Engineer: The target's only tryptophan lies in a site made of helices, among other aromatic, aliphatic and charged side chains. The protein is a bacterial hemerythrin-like domain-containing protein, and the binder is a 70-residue minibinder.

Target sequence: MVMATTHTNTSFRFDIAVIDDQHQHLIDLLDRLGGLVDGQVPEILEVLDALRRYTVEHFSFEEQLMRDHGFPEYESHRHEHEVFEAYVKHLYRRIELGKAVLRQDVQSFLKVWLTRHIQGSDRKYAEYFRQRGVVL

Starting binder: QELSDALAEARGYGFLFAETGDPSYFRDLQAIADDVEDPEERRRIEEIARRAYEEYERNRRRRRRRRRRR

The predicted pose of the binder on its target:
Amino acid sequence: MVMATTHTNTSFRFDIAVIDDQHQHLIDLLDRLGGLVDGQVPEILEVLDALRRYTVEHFSFEEQLMRDHGFPEYESHRHEHEVFEAYVKHLYRRIELGKAVLRQDVQSFLKVWLTRHIQGSDRKYAEYFRQRGVVL
Amino acid sequence: QELSDALAEARGYGFLFAETGDPSYFRDLQAIADDVEDPEERRRIEEIARRAYEEYERNRRRRRRRRRRR
Repeated sequence: MVMATTHTNTSFRFDIAVIDDQHQHLIDLLDRLGGLVDGQVPEILEVLDALRRYTVEHFSFEEQLMRDHGFPEYESHRHEHEVFEAYVKHLYRRIELGKAVLRQDVQSFLKVWLTRHIQGSDRKYAEYFRQRGVVL
Repeated sequence: QELSDALAEARGYGFLFAETGDPSYFRDLQAIADDVEDPEERRRIEEIARRAYEEYERNRRRRRRRRRRR
């Protein structure tokens, strides 16, 4: 729903411009994936590969920020990153080998996980940085 | 959280458990079932867990036939 997307975008913004832009890019990749049907295997693999690569870059950037500023929940946050990375990696491999198709429940998992990760775990480090006066 | 959100998460953790054998994903799946209040939604999540466990066991039996250490 468009109105819900607008509220979701506001809920995802933490006034850390580079992070907010990266989150929007991940959301855009998931929207591109949602516009594909399960028979469009080359297109699906292209978007999943883009998602996999961008996720590595984005999570690495977040992890460096958390380490640089001593975020106390870094390890649990990194574990959440590993869950998402593992999911995308195994999904890509299964579809590439013809052992899976892109189904609605797969797309729902990716979107639900990312939304909850940003609104929950990412919000925690953003609040921590703001409380400590970290300028990014 | 919407009813479909819990099912989507459960299917994702079920997939990861079946692929990797890491019991932490199965525990995450069971935690979702425990937190859901709707009995019908809980039953659907428990079915997802059963299917994930069956797939895991299939992989485990394959490993045992190869005499791989656990």

Analyst: All the structures and binding effects here are predicted by computation, and none is measured in a laboratory. Each mutant is built on the best binder so far, the incumbent, and compared with it.

Engineer: What does E19->R do? On the binder's first helix, E19 lies against target H90 and R94, forming a salt bridge with R94.

Analyst: Predicted binding is far weaker, and the mutant has no reliable placement on the target. Reversing the charge probably turns attraction to R94 into repulsion.

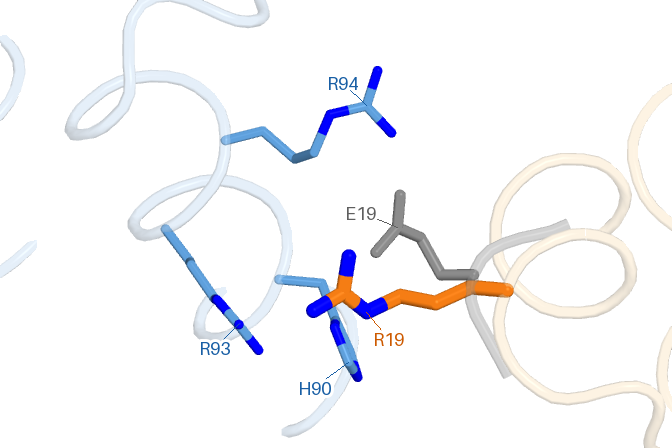
E19->R overlaid on the earlier pose near target H90, R93 and R94, with the old side chain gray, the new one orange and target residues blue. Throughout, dashed lines are the polar contacts of just the one model drawn; the discussion ignores those that don't recur across predictions.

Engineer: And D28->L, on the second helix? The aspartate makes no lasting contact with the target.

Analyst: This mutant is superior by the score and becomes the incumbent. The leucine has no steady partner on the target either, but binder Y13 now meets target F109. The benefit may be indirect, through better packing between the binder's helices.

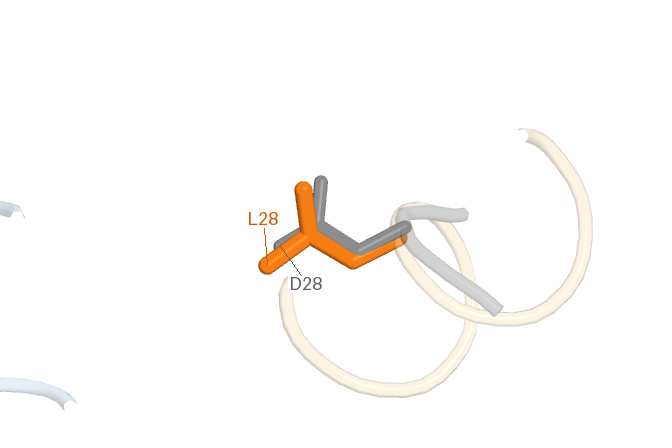
D28->L, with no target residue close enough to draw.

Engineer: G12 in the first helix just grazes target Y87 and F109. What about G12->N?

Analyst: The calculation strongly disfavors it and finds no dependable binding mode. Glycine probably lets the helix sit close to those rings, leaving too little room for asparagine.

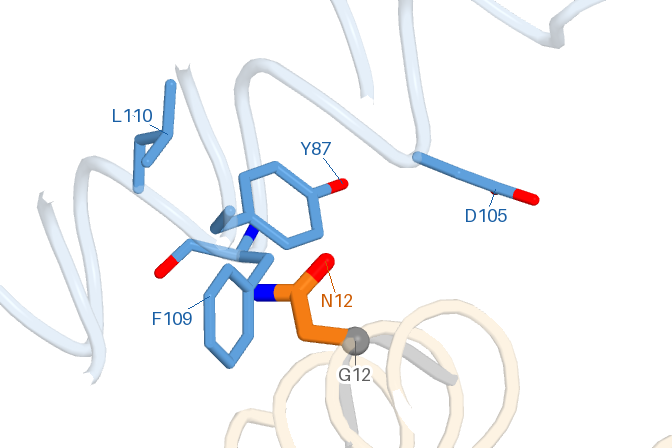
G12->N overlaid on the earlier pose, near target Y87, D105, F109 and L110.

Engineer: Take E9->P with E19->M. E9 touches target V112 and pairs with R116, while E19 touches target H90 and pairs with R94.

Analyst: The pair is far inferior by the score, and its docking is uncertain. Proline tends to break helices, and neither replacement can form a salt bridge, so either mutation could be responsible.

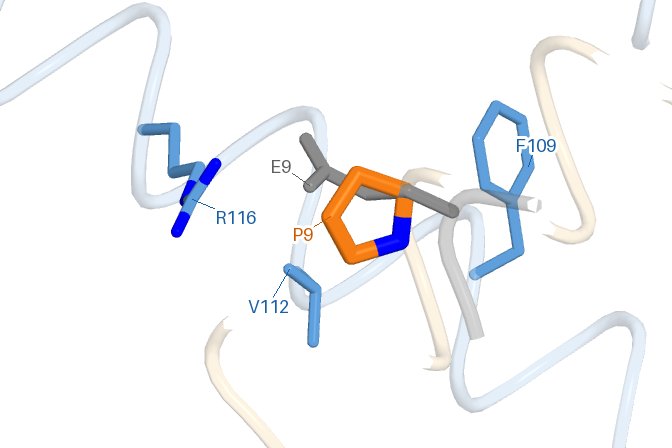
E9->P beside target F109, V112 and R116.

Engineer: How does E19->D fare, a shorter acid at the position that meets target H90 and R94?

Analyst: Predicted binding is much weaker, with no trustworthy complex. Negative charge alone appears insufficient. Glutamate's extra carbon may be needed to reach R94, and aspartate also suits a helix less well.

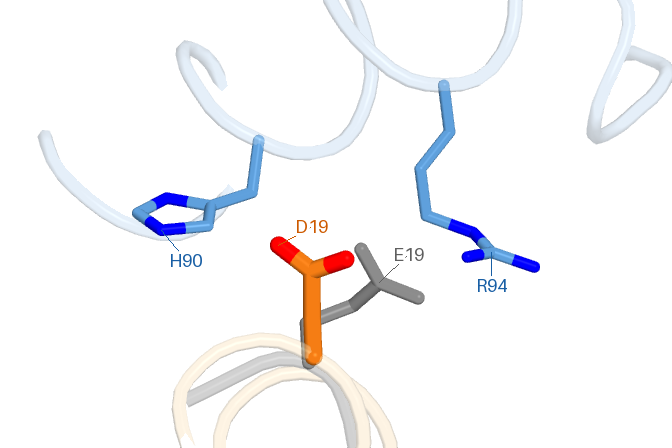
E19->D beside target H90 and R94.

Engineer: Binder F15 nestles among target Y87, H90, L91 and R94. What happens with F15->Y?

Analyst: It is heavily disfavored by the calculation, which cannot place it with confidence. The added hydroxyl may crowd this pocket, or be buried without a hydrogen-bond partner.

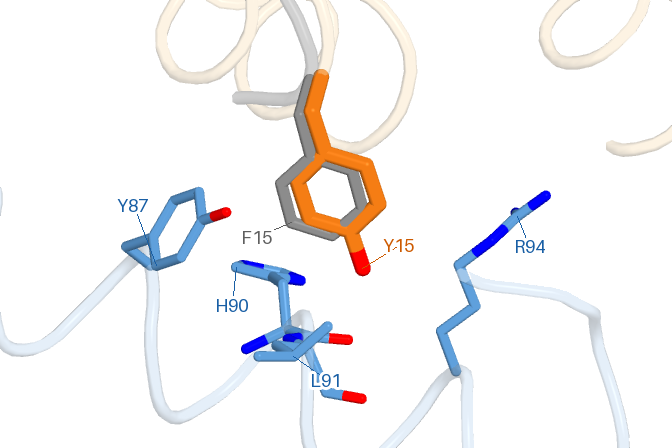
F15->Y overlaid on the earlier pose, among target Y87, H90, L91 and R94.

Engineer: What about E9->L, at the glutamate that rests on target V112 and forms a salt bridge with R116?

Analyst: Predicted binding is stronger, and this is the new incumbent. L9 still touches V112 and R116 and adds target F109 and W113, while binder Y13 also gains W113. Covering this hydrophobic patch seems to be worth more than the salt bridge, which probably contributes little when exposed to water.

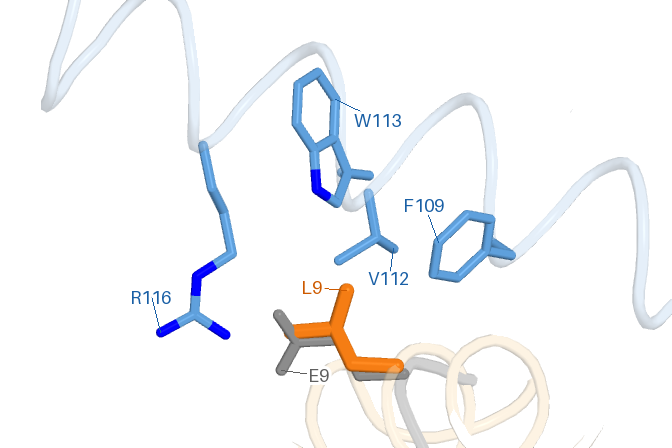
E9->L beside target F109, V112, W113 and R116.

Engineer: Consider A8->T with Y13->F. A8 sits against target S108, and Y13 against target V83, F109 and W113.

Analyst: By the score this is far inferior, and no convincing pose emerges. Threonine's branched side chain may fit badly in a tight spot on the helix, or the tyrosine hydroxyl may matter. This mutant cannot separate the two.

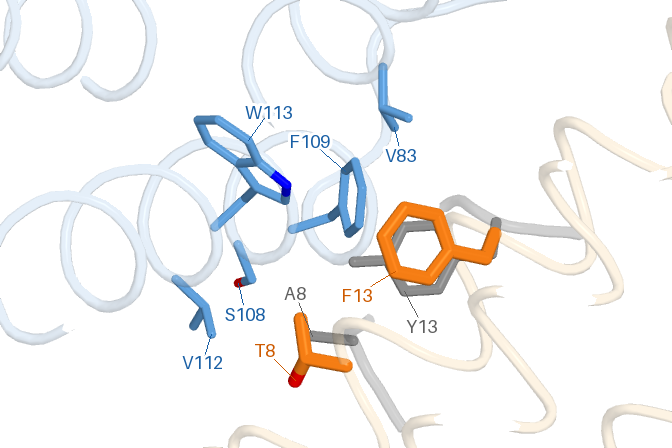
Y13->F and A8->T near target V83, S108, F109, V112 and W113.

Engineer: And D5->L with L9->I? D5 touches target V112, and L9 covers target F109, V112, W113 and R116.

Analyst: The calculation disfavors them by a wide margin and leaves the binder's position unresolved. Both replacements are hydrophobic, so that property alone is evidently not enough. Isoleucine branches nearer the backbone and may fit differently, though D5->L could also be responsible.

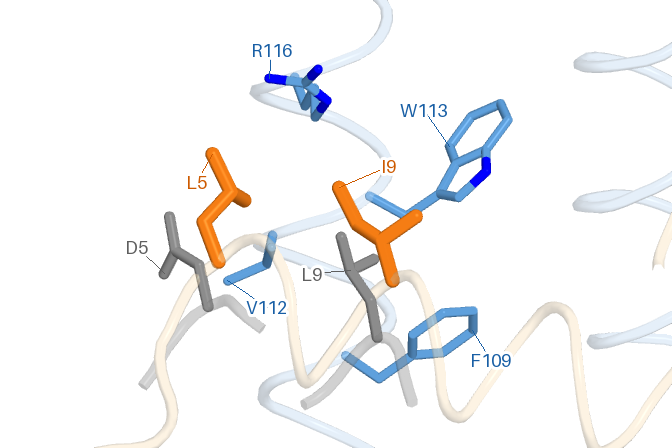
L9->I and D5->L near target F109, V112, W113 and R116.

Engineer: What does F15->L do, where the ring contacts target Y87, H90, L91 and R94?

Analyst: Predicted binding is weaker. L15 keeps Y87 and R94 but loses H90 and L91, and a new salt bridge from binder E55 to R94 does not compensate. Leucine probably fills less of the pocket than the flat ring does.

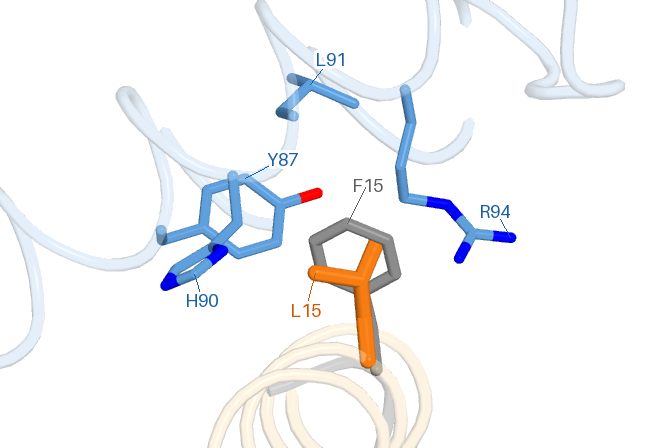
F15->L among target Y87, H90, L91 and R94.

Engineer: Now R11->H with Y25->R. R11 forms a salt bridge with target D105, and Y25, on the second helix, leans on target V83.

Analyst: This mutant is much inferior by the score, with no credible docking. Histidine is mostly uncharged at neutral pH, and arginine is a poor match for a valine surface. Either change could contribute.

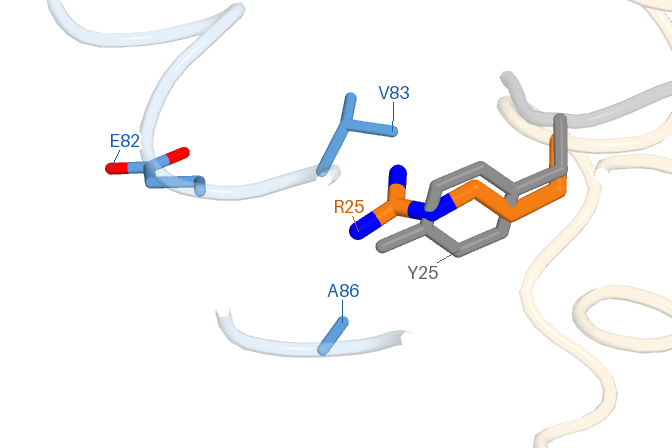
Y25->R overlaid on the earlier pose, near target E82, V83 and A86.

Engineer: What about D5->G on its own, at the aspartate touching target V112?

Analyst: Predicted binding is essentially unchanged, so the incumbent stays. G5 only brushes target V112 and R116, suggesting that the aspartate side chain adds little.

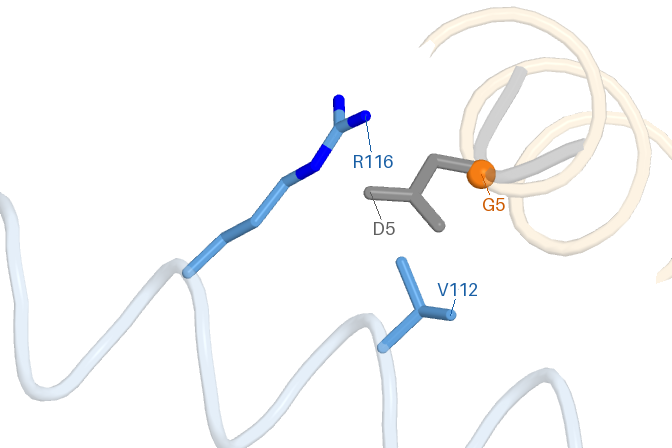
D5->G near target V112 and R116.

Engineer: How do L7->Q and R11->K fare together? L7, in the first helix, has no regular target contact, and R11 pairs with target D105.

Analyst: The calculation favors them, and both carry into the new incumbent. K11 keeps the salt bridge and also lies against D105, which binder L3 now touches too. Q7 stays clear of the target. Lysine may fit more snugly, or glutamine may suit an exposed position, but neither can take sole credit.

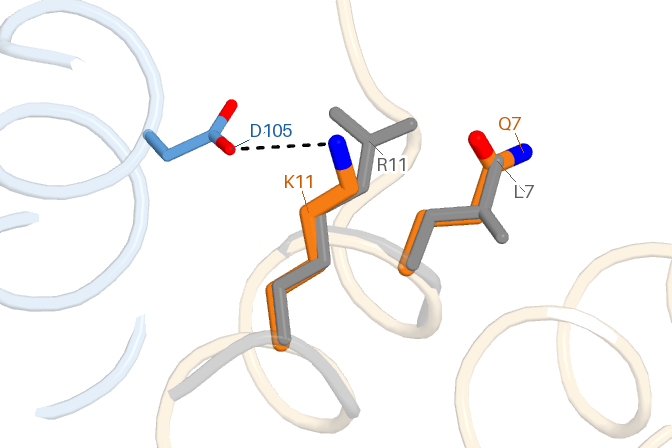
R11->K and L7->Q, with target D105.

Engineer: And K11->H with L28->F? K11 touches and pairs with target D105, while L28 makes only glancing contact with target V83.

Analyst: The result is inferior by the score. H11 touches D105 without a salt bridge, F28 has no stable target contact, and binder Y13 loses target F109. Around target R94, binder E19 adds packing and E55 a salt bridge, but binder R62 brings a like charge close. The lost charge pair is a plausible cause, as is a shift from the bulkier F28.

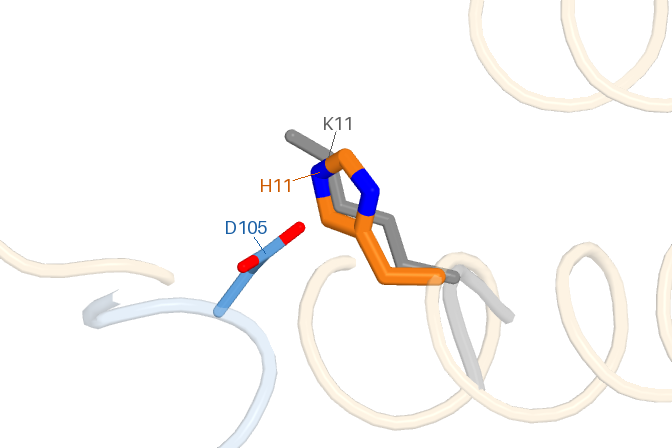
K11->H beside target D105.

Engineer: Binder Y13 spans target V83, F109 and W113. What does Y13->N do?

Analyst: Predicted binding falls sharply, and the model settles on no reliable arrangement. A small polar amide probably cannot cover that hydrophobic surface as tyrosine does.

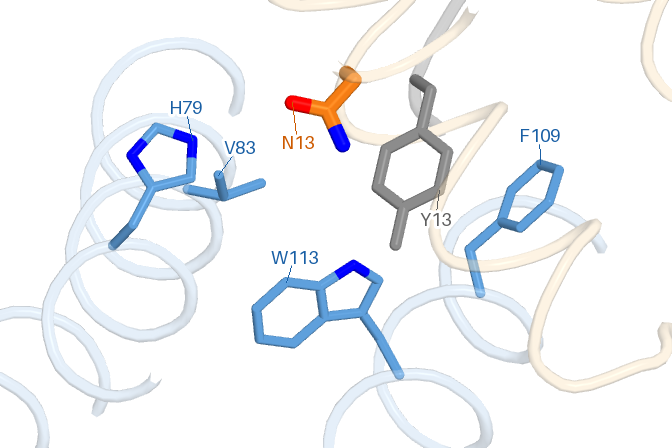
Y13->N near target H79, V83, F109 and W113.

Engineer: Take D5->R with L16->F. D5 rests on target V112, and binder L16 on target A86 and Y87.

Analyst: They are strongly disfavored by the calculation, and the bound position is uncertain. Phenylalanine may be too large for leucine's space, or the arginine may repel target R116. The two effects are not separated.

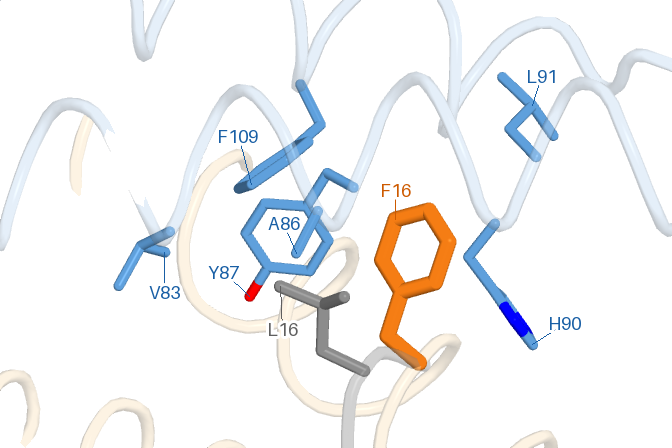
L16->F among target V83, A86, Y87, H90, L91 and F109.

Engineer: What about L9->I with F15->M? L9 meets target F109, V112, W113 and R116, and F15 meets target Y87, H90, L91 and R94.

Analyst: Predicted binding is far weaker. M15 keeps the ring's partners, but I9 loses R116, and binder Y13 loses target V83 and F109. Binder E19 gains packing on target R94 and a salt bridge with target K99, and binder E55 pairs with R94. The binder may have shifted away from the hydrophobic patch, though neither mutation can be singled out.

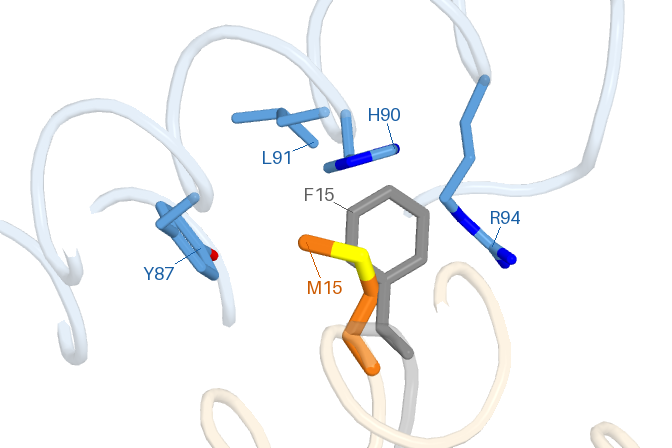
F15->M among target Y87, H90, L91 and R94.

Engineer: And L3->S, in the binder's opening loop, where the leucine touches target D105?

Analyst: It is about level by the score, so the incumbent keeps L3. Serine holds no steady target contact, which suggests that this peripheral touch is dispensable.

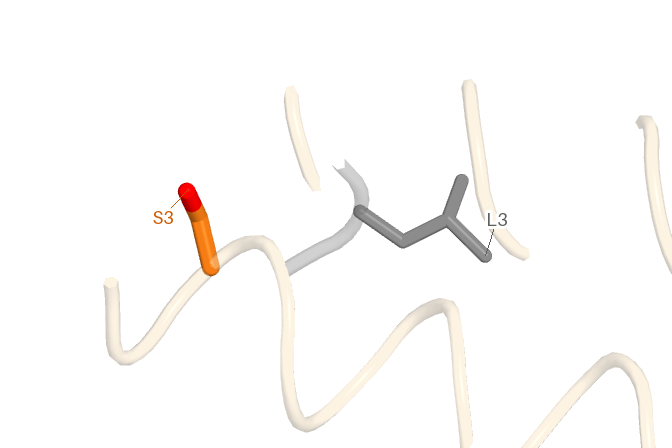
L3->S, with the old binder overlaid on the new pose and no target residue close enough to draw.

Engineer: Which design comes out best overall?

Analyst: The one carrying D28->L, E9->L, L7->Q and R11->K. It is far superior to the start by the score, and its interface is predicted with confidence.

Final binder: QELSDAQALAKGYGFLFAETGDPSYFRLLQAIADDVEDPEERRRIEEIARRAYEEYERNRRRRRRRRRRR

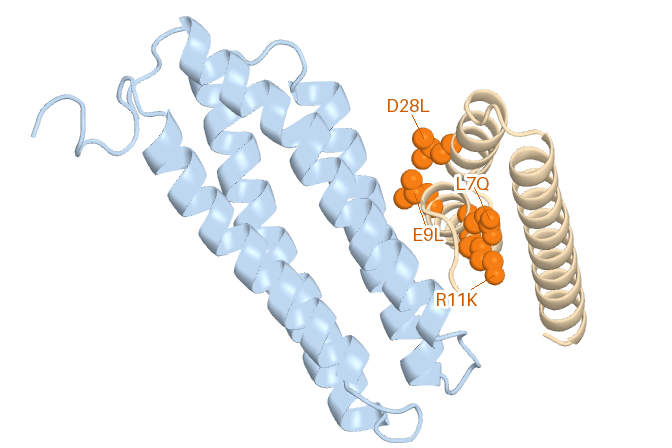
The final complex, with the target pale blue, the binder pale orange and side chains that differ from the start as orange spheres.

Engineer: So what does this target want from a binder?

Analyst: The predictions favor a helix with closely fitted hydrophobic side chains, flanked by complementary charges. Binder L9 and Y13 cover target F109 and W113, and F15 fills the pocket of target Y87, H90, L91 and R94. Glycine at binder position 12 appears to leave room for close approach. On the flanks, the predictions favor glutamate at 19 for target R94 and a positive side chain at 11 for target D105. Leucine at 28 helps, apparently indirectly, while positions 3 and 5 each tolerate a smaller residue.

The predictions argue against asparagine at 12 or 13, tyrosine or leucine at 15, and arginine or aspartate at 19. Isoleucine at 9, histidine at 11 and replacements of A8, L16 or Y25 are disfavored only in pairs, so those warnings are less certain. At the central positions, even a chemically similar side chain can sharply weaken predicted binding.